# Editing a minibinder against a bacterial S4 domain protein

A phenylalanine sits on a helix of our target, a bacterial RNA-binding S4 domain-containing protein, its aromatic ring right next door to a charged lysine. A 91-residue minibinder lays its second helix across this site.

Target sequence: MQTSQVKIATEFIKLDALLKFSGVMETGGEAKEAIQGGKVRVNGEVCTMRGKKLRPGDVVELSGVRLTVQ

Starting binder: NRRRRRRIRRRLRRIHRRIARPLMRIAALLARRQGSEVYNIVRQHLVEAEDVIDRIEEEPERTIREIVREILNYIRRAIETLIRFLRRLLQ

The predicted pose of the binder on its target:
Amino acid sequence: MQTSQVKIATEFIKLDALLKFSGVMETGGEAKEAIQGGKVRVNGEVCTMRGKKLRPGDVVELSGVRLTVQ
Amino acid sequence: NRRRRRRIRRRLRRIHRRIARPLMRIAALLARRQGSEVYNIVRQHLVEAEDVIDRIEEEPERTIREIVREILNYIRRAIETLIRFLRRLLQ
């Protein structure tokens, strides 16, 4: 399990953008497939919405990686 | 009008790359003096703009005007960030 803190400069960041910004995904296509394939959890629950707004304190998990938004 | 949206997405991606490259270069130069914060902030805004572009074909309910406005907001924030850090350097 890898845990990373992702500091954002705005009120929120969309889930798609978070996966690319954090470096977990290289392309929008990769992020889309992971999210729509049900492989991503937000705060413990599967999230298939690419545009889900994530704010400081939110936790995103996929494939052995945990991202905490700051 | 999915074909039209695909053409618009491709054109916007080319424009975005041409804008983002020099902005990231400036951010990197400022980061050498002031730390990585400026680079990370600018990069976040540019990634978010690219994300809006990547979703054009999948959000037909949004008008092209609304989409372009959102992209331009992210670009503006990136530029404002560069200006803010440049002013700090020159004090």

All structures and binding outcomes here are computed, not measured. Each step edits the working design, the best one so far.

## Step 1: Aspartate in place of Glu58

Q: The binder's Glu58 rests against target Lys32 and forms salt bridges with it and Arg50. Does aspartate hold on more tightly?

A: Seemingly yes, by prediction, and this becomes the working design. Asp58 keeps the salt bridges without the packing. Its shorter side chain may lose less freedom on binding.

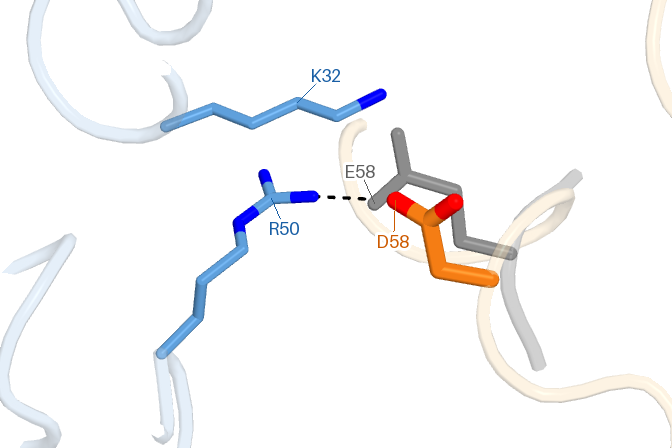
Aspartate (orange) replaces Glu58 (gray) near target Lys32 and Arg50 (blue). These views use one predicted model apiece and draw its polar contacts as dashes; a bond that most other predictions lack is treated as absent in the text.

## Step 2: Glutamine in place of Ile41, threonine in place of Val47

Q: Ile41 touches target Ala9, while Val47 lies against Ala17, Lys20 and Phe21. Is swapping in glutamine and threonine predicted to be an improvement?

A: Yes, and both edits carry forward. Gln41 still meets Ala9, Thr47 keeps Lys20 and Phe21, and Asp58 now leans on target Lys32. The binder's Arg62 also loses a repulsive approach to target Lys14. Polar side chains may suit these spots, but neither edit can be credited alone.

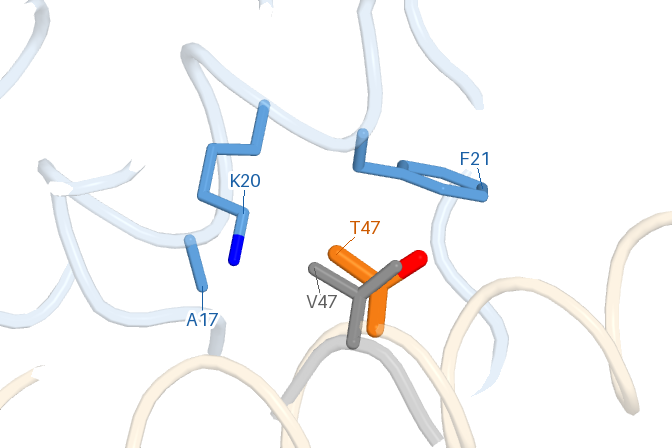
Threonine replaces Val47 near target Ala17, Lys20 and Phe21.

## Step 3: Isoleucine in place of His45

Q: His45 only grazes target Thr10. Is the isoleucine variant expected to bind more tightly?

A: No, predicted binding is far weaker. Ile45 makes no lasting contact with the target, and the contacts do not explain so large a loss.

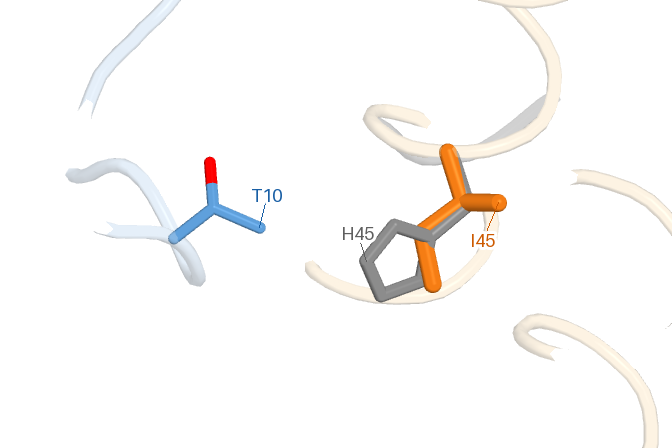
Isoleucine replaces His45 near target Thr10.

## Step 4: Tyrosine in place of Arg55

Q: Arg55 forms a salt bridge with target Asp16, leans on Arg50 and sits near the like-charged Lys14. Does tyrosine hold on more tightly?

A: Seemingly not; the modelled grip loosens sharply, and the binder cannot be placed reliably. A broad, rigid ring may fit poorly among these charged side chains.

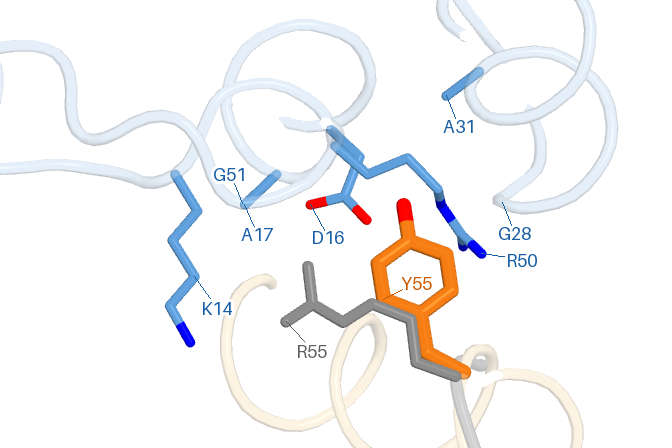
Tyrosine replaces Arg55, overlaid on the earlier pose near target Lys14, Asp16 and Arg50.

## Step 5: Glutamate in place of Arg43

Q: Arg43 lies against target Phe21 and hydrogen-bonds to its backbone. Is glutamate predicted to improve on that?

A: No, it is a large step backward, with no dependable binding arrangement. Glutamate cannot donate a hydrogen bond to a backbone carbonyl and probably covers the ring less well.

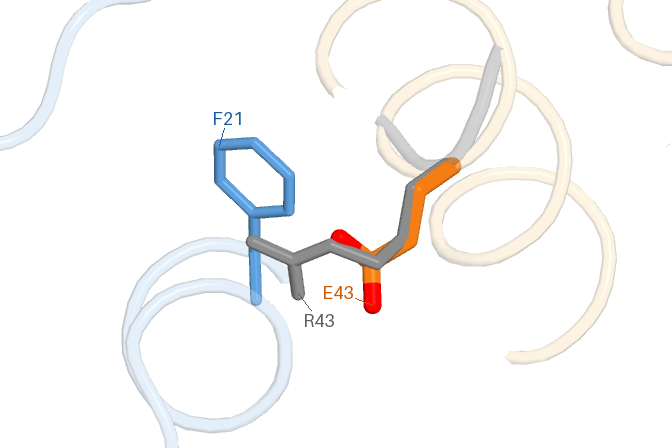
Glutamate replaces Arg43, overlaid on the earlier pose near target Phe21.

## Step 6: Glutamine in place of Glu50

Q: Glu50 makes a salt bridge with target Lys20. Does the glutamine variant bind more tightly?

A: No, computed binding is much weaker. Gln50 hardly reaches Lys20, which pairs with the binder's Asp51 instead. Since glutamine is about the size of glutamate, the missing charge is the likely cause.

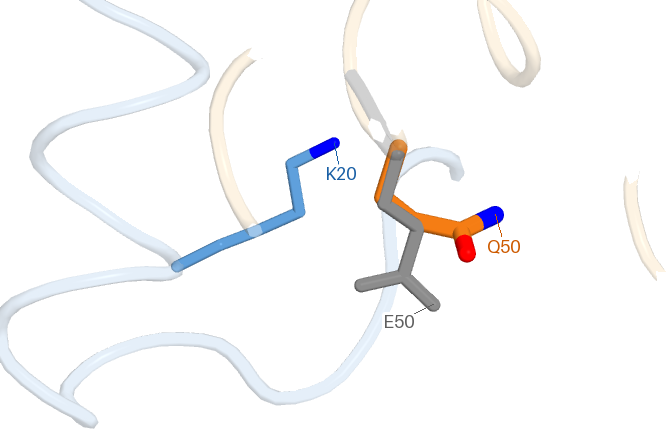
Glutamine replaces Glu50 near target Lys20.

## Step 7: Serine in place of Arg55

Q: Arg55 still pairs with target Asp16 and rests on Arg50. Does a small serine give a firmer hold?

A: Seemingly not; the predicted grip is far looser, and no clear placement emerges. Serine is probably too short to replace either the salt bridge or the packing.

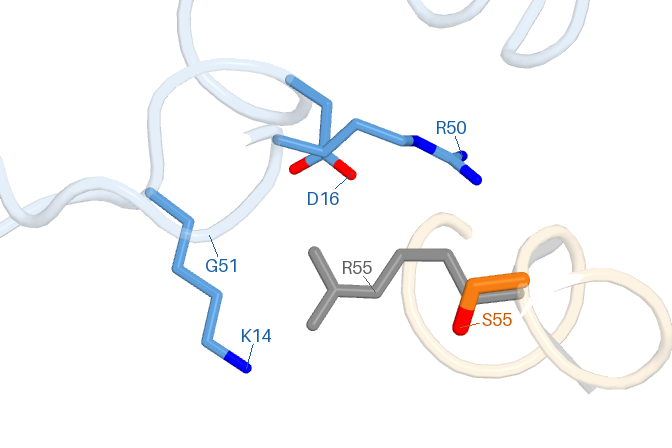
Serine replaces Arg55 near target Lys14, Asp16 and Arg50.

## Step 8: Methionine in place of Arg43, asparagine in place of Asp51

Q: Arg43 engages target Phe21, and Asp51 touches target Ala17 near the like-charged Asp16. Are methionine and asparagine together a predicted improvement?

A: No, they are a major setback, leaving the complex uncertain. Methionine cannot make arginine's hydrogen bond, which may contribute, but this step cannot divide the blame.

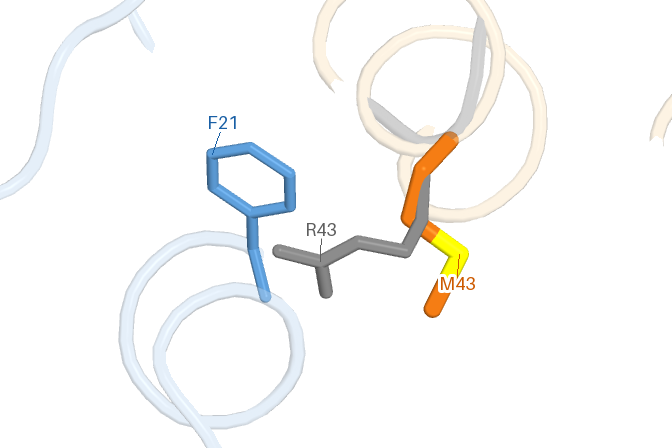
Methionine replaces Arg43, overlaid on the earlier pose near target Phe21.

## Step 9: Serine in place of Asp51

Q: Asp51 sits on target Ala17, its negative charge close to Asp16. Does the serine variant bind more tightly?

A: Yes, predicted binding is tighter, and serine joins the working design. Ser51 keeps Ala17 and hydrogen-bonds to target Lys20. Elsewhere, Thr47 gains contact with Ala17, while Asp58 stops leaning on target Lys32. Relief from repulsion with Asp16 plausibly explains the gain.

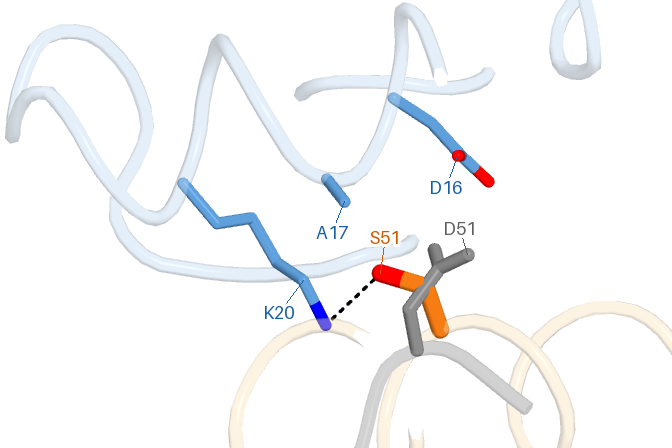
Serine replaces Asp51 near target Asp16, Ala17 and Lys20.

## Step 10: Methionine in place of Arg43

Q: Arg43 both presses on target Phe21 and hydrogen-bonds to its backbone. Does methionine, as a lone edit, hold on more tightly?

A: Seemingly not; the computed grip loosens. Met43 keeps the packing but loses the hydrogen bond, and new contacts from the binder's Gln44 and Glu48 do not compensate. That bond appears to matter.

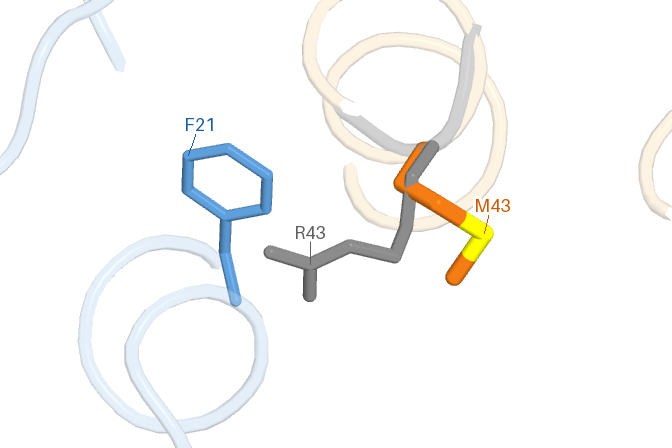
Methionine replaces Arg43 near target Phe21.

## Step 11: Glutamine in place of Asp58

Q: Asp58 forms salt bridges with target Lys32 and Arg50. Is glutamine predicted to be an improvement?

A: No, it is a step backward. Gln58 offers only a hydrogen bond to Arg50, suggesting that this positive patch prefers a negative partner.

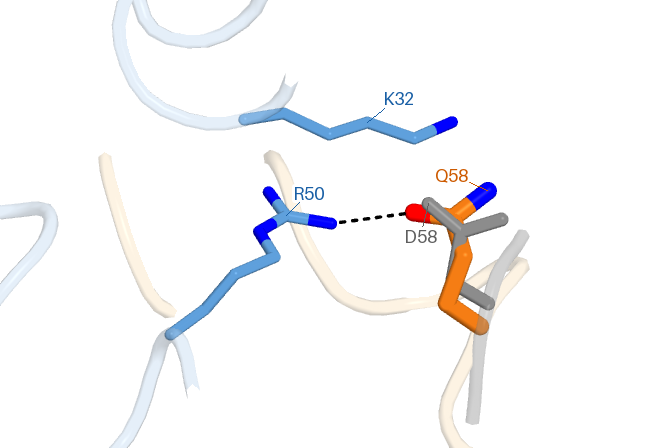
Glutamine replaces Asp58 near target Lys32 and Arg50.

## Step 12: Glutamate in place of Arg43, arginine in place of Asp54

Q: Arg43 holds target Phe21, while Asp54 has a salt bridge to target Lys20 and a backbone hydrogen bond to Arg50. Does reversing both charges tighten binding?

A: No, modelled binding is far weaker, with no trustworthy placement. Glu43 is already damaging alone in step 5. Arg54 may add repulsion with Lys20, but its share is unknown.

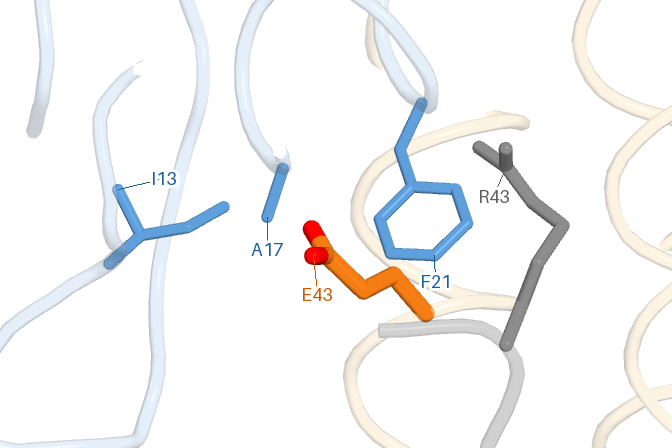
Glutamate replaces Arg43 near target Ile13, Ala17 and Phe21.

## Step 13: Alanine in place of Ser51

Q: Ser51 touches target Ala17 and hydrogen-bonds to Lys20. Does alanine hold on more tightly?

A: Seemingly not; the predicted grip stays similar, and serine remains. Ala51 keeps Ala17, though Thr47 loses it, and the hydrogen bond is gone. The gain in step 9 therefore probably owes more to a small, uncharged side chain than to the hydroxyl.

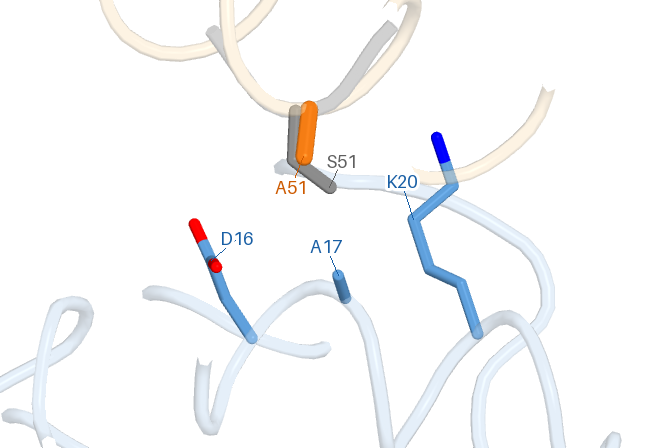
Alanine replaces Ser51 near target Asp16, Ala17 and Lys20.

## Step 14: Aspartate in place of Glu48

Q: Glu48 rests against target Ile13. Is the shorter aspartate expected to be an improvement?

A: No, it falls far behind, and the binder's position becomes uncertain. The charge is unchanged, so lost reach toward Ile13, or aspartate's poorer fit in helices, may be responsible.

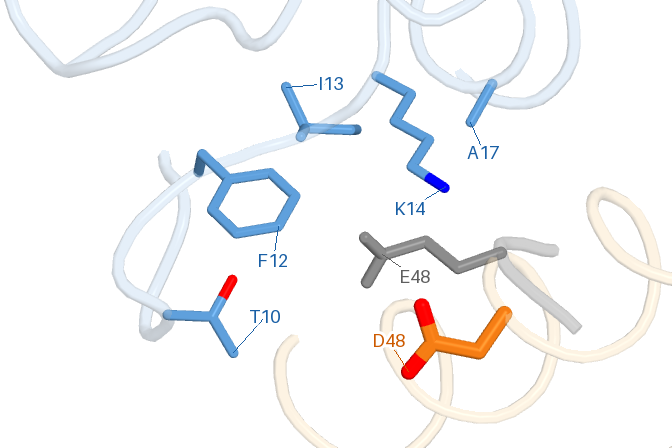
Aspartate replaces Glu48 near target Phe12, Ile13 and Lys14.

## Step 15: Asparagine in place of Asp54

Q: Asp54 pairs with target Lys20, and its backbone bonds to Arg50. Does the asparagine variant bind more tightly?

A: No, predicted binding is much weaker, and no reliable complex emerges. Asparagine keeps the shape but drops the charge, which points to the salt bridge as important.

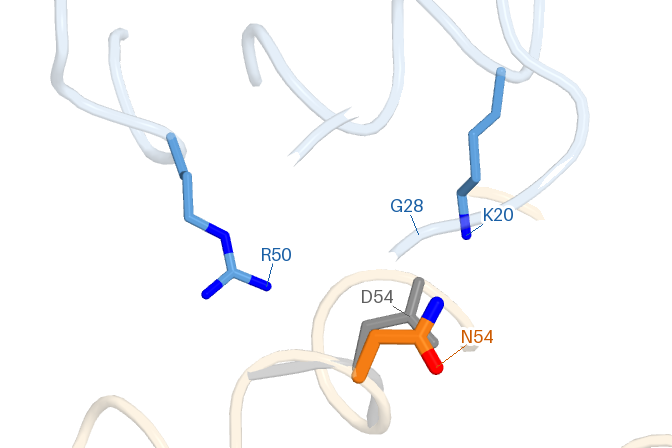
Asparagine replaces Asp54, overlaid on the earlier pose near target Lys20, Gly28 and Arg50.

## Step 16: Leucine in place of Glu48, lysine in place of Glu70

Q: Glu48 touches target Ile13, and Glu70, on the binder's third helix, forms a salt bridge with target Lys14. Do leucine and lysine give a firmer hold?

A: Seemingly not; the modelled grip loosens greatly, without a settled arrangement. Losing negative charge around Lys14 may be the trouble, though neither edit is tested alone.

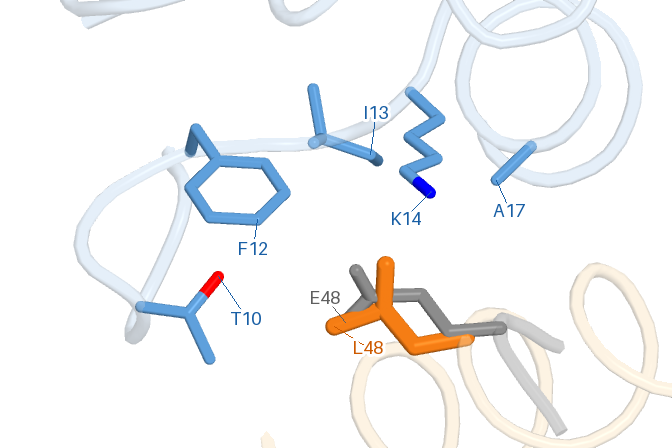
Leucine replaces Glu48 near target Phe12, Ile13 and Lys14.

## Step 17: Leucine in place of Arg55

Q: Arg55 pairs with target Asp16 but sits close to the positive Lys14 and Arg50. Is leucine predicted to be an improvement?

A: No, it is roughly equal, so arginine stays. Leu55 nestles against Lys14 and Arg50, and Glu48 gains bonds to Lys14. Meanwhile Ser51 loses its contacts and Asp58 its bridge to target Lys32. Packing and reduced repulsion may offset the lost salt bridges.

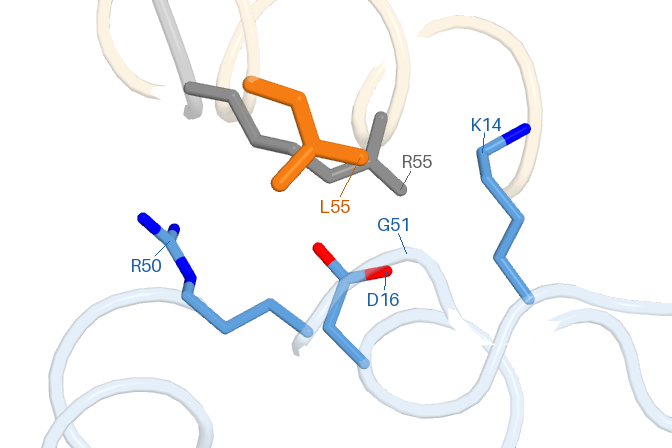
Leucine replaces Arg55 near target Lys14, Asp16 and Arg50.

## What this target wants

The best design carries Gln41, Thr47, Ser51 and Asp58, and is predicted to bind far better than the start, with a confidently modelled interface.

Final binder: NRRRRRRIRRRLRRIHRRIARPLMRIAALLARRQGSEVYNQVRQHLTEAESVIDRIEDEPERTIREIVREILNYIRRAIETLIRFLRRLLQ

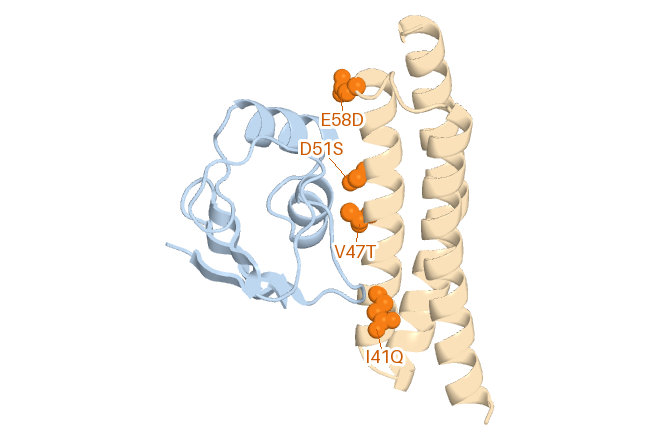
The final complex shows the target in pale blue, the binder in pale orange and the changed side chains as orange spheres.

The predictions favor a helix that presents acids to the target's positive residues: Glu50 and Asp54 toward Lys20, and Asp58 toward Lys32 and Arg50. Neutral amides fare worse at each. At binder position 51, near target Asp16, they favor a small, uncharged residue instead.

They also favor Arg43 for packing and hydrogen bonding at target Phe21, and full-length Glu48 against target Ile13. Binder position 55 accepts arginine or leucine, while tyrosine and serine do badly. Gln41 and Thr47 are supported only as a pair. The binder's Gln44, touching target Ile8, Ile13 and Phe21, is never edited, and Glu70 never alone, so their value is inferred mainly from contacts.

Finally, the predictions argue against reversing interface charges or treating a light contact as free to change: even His45 does not tolerate isoleucine.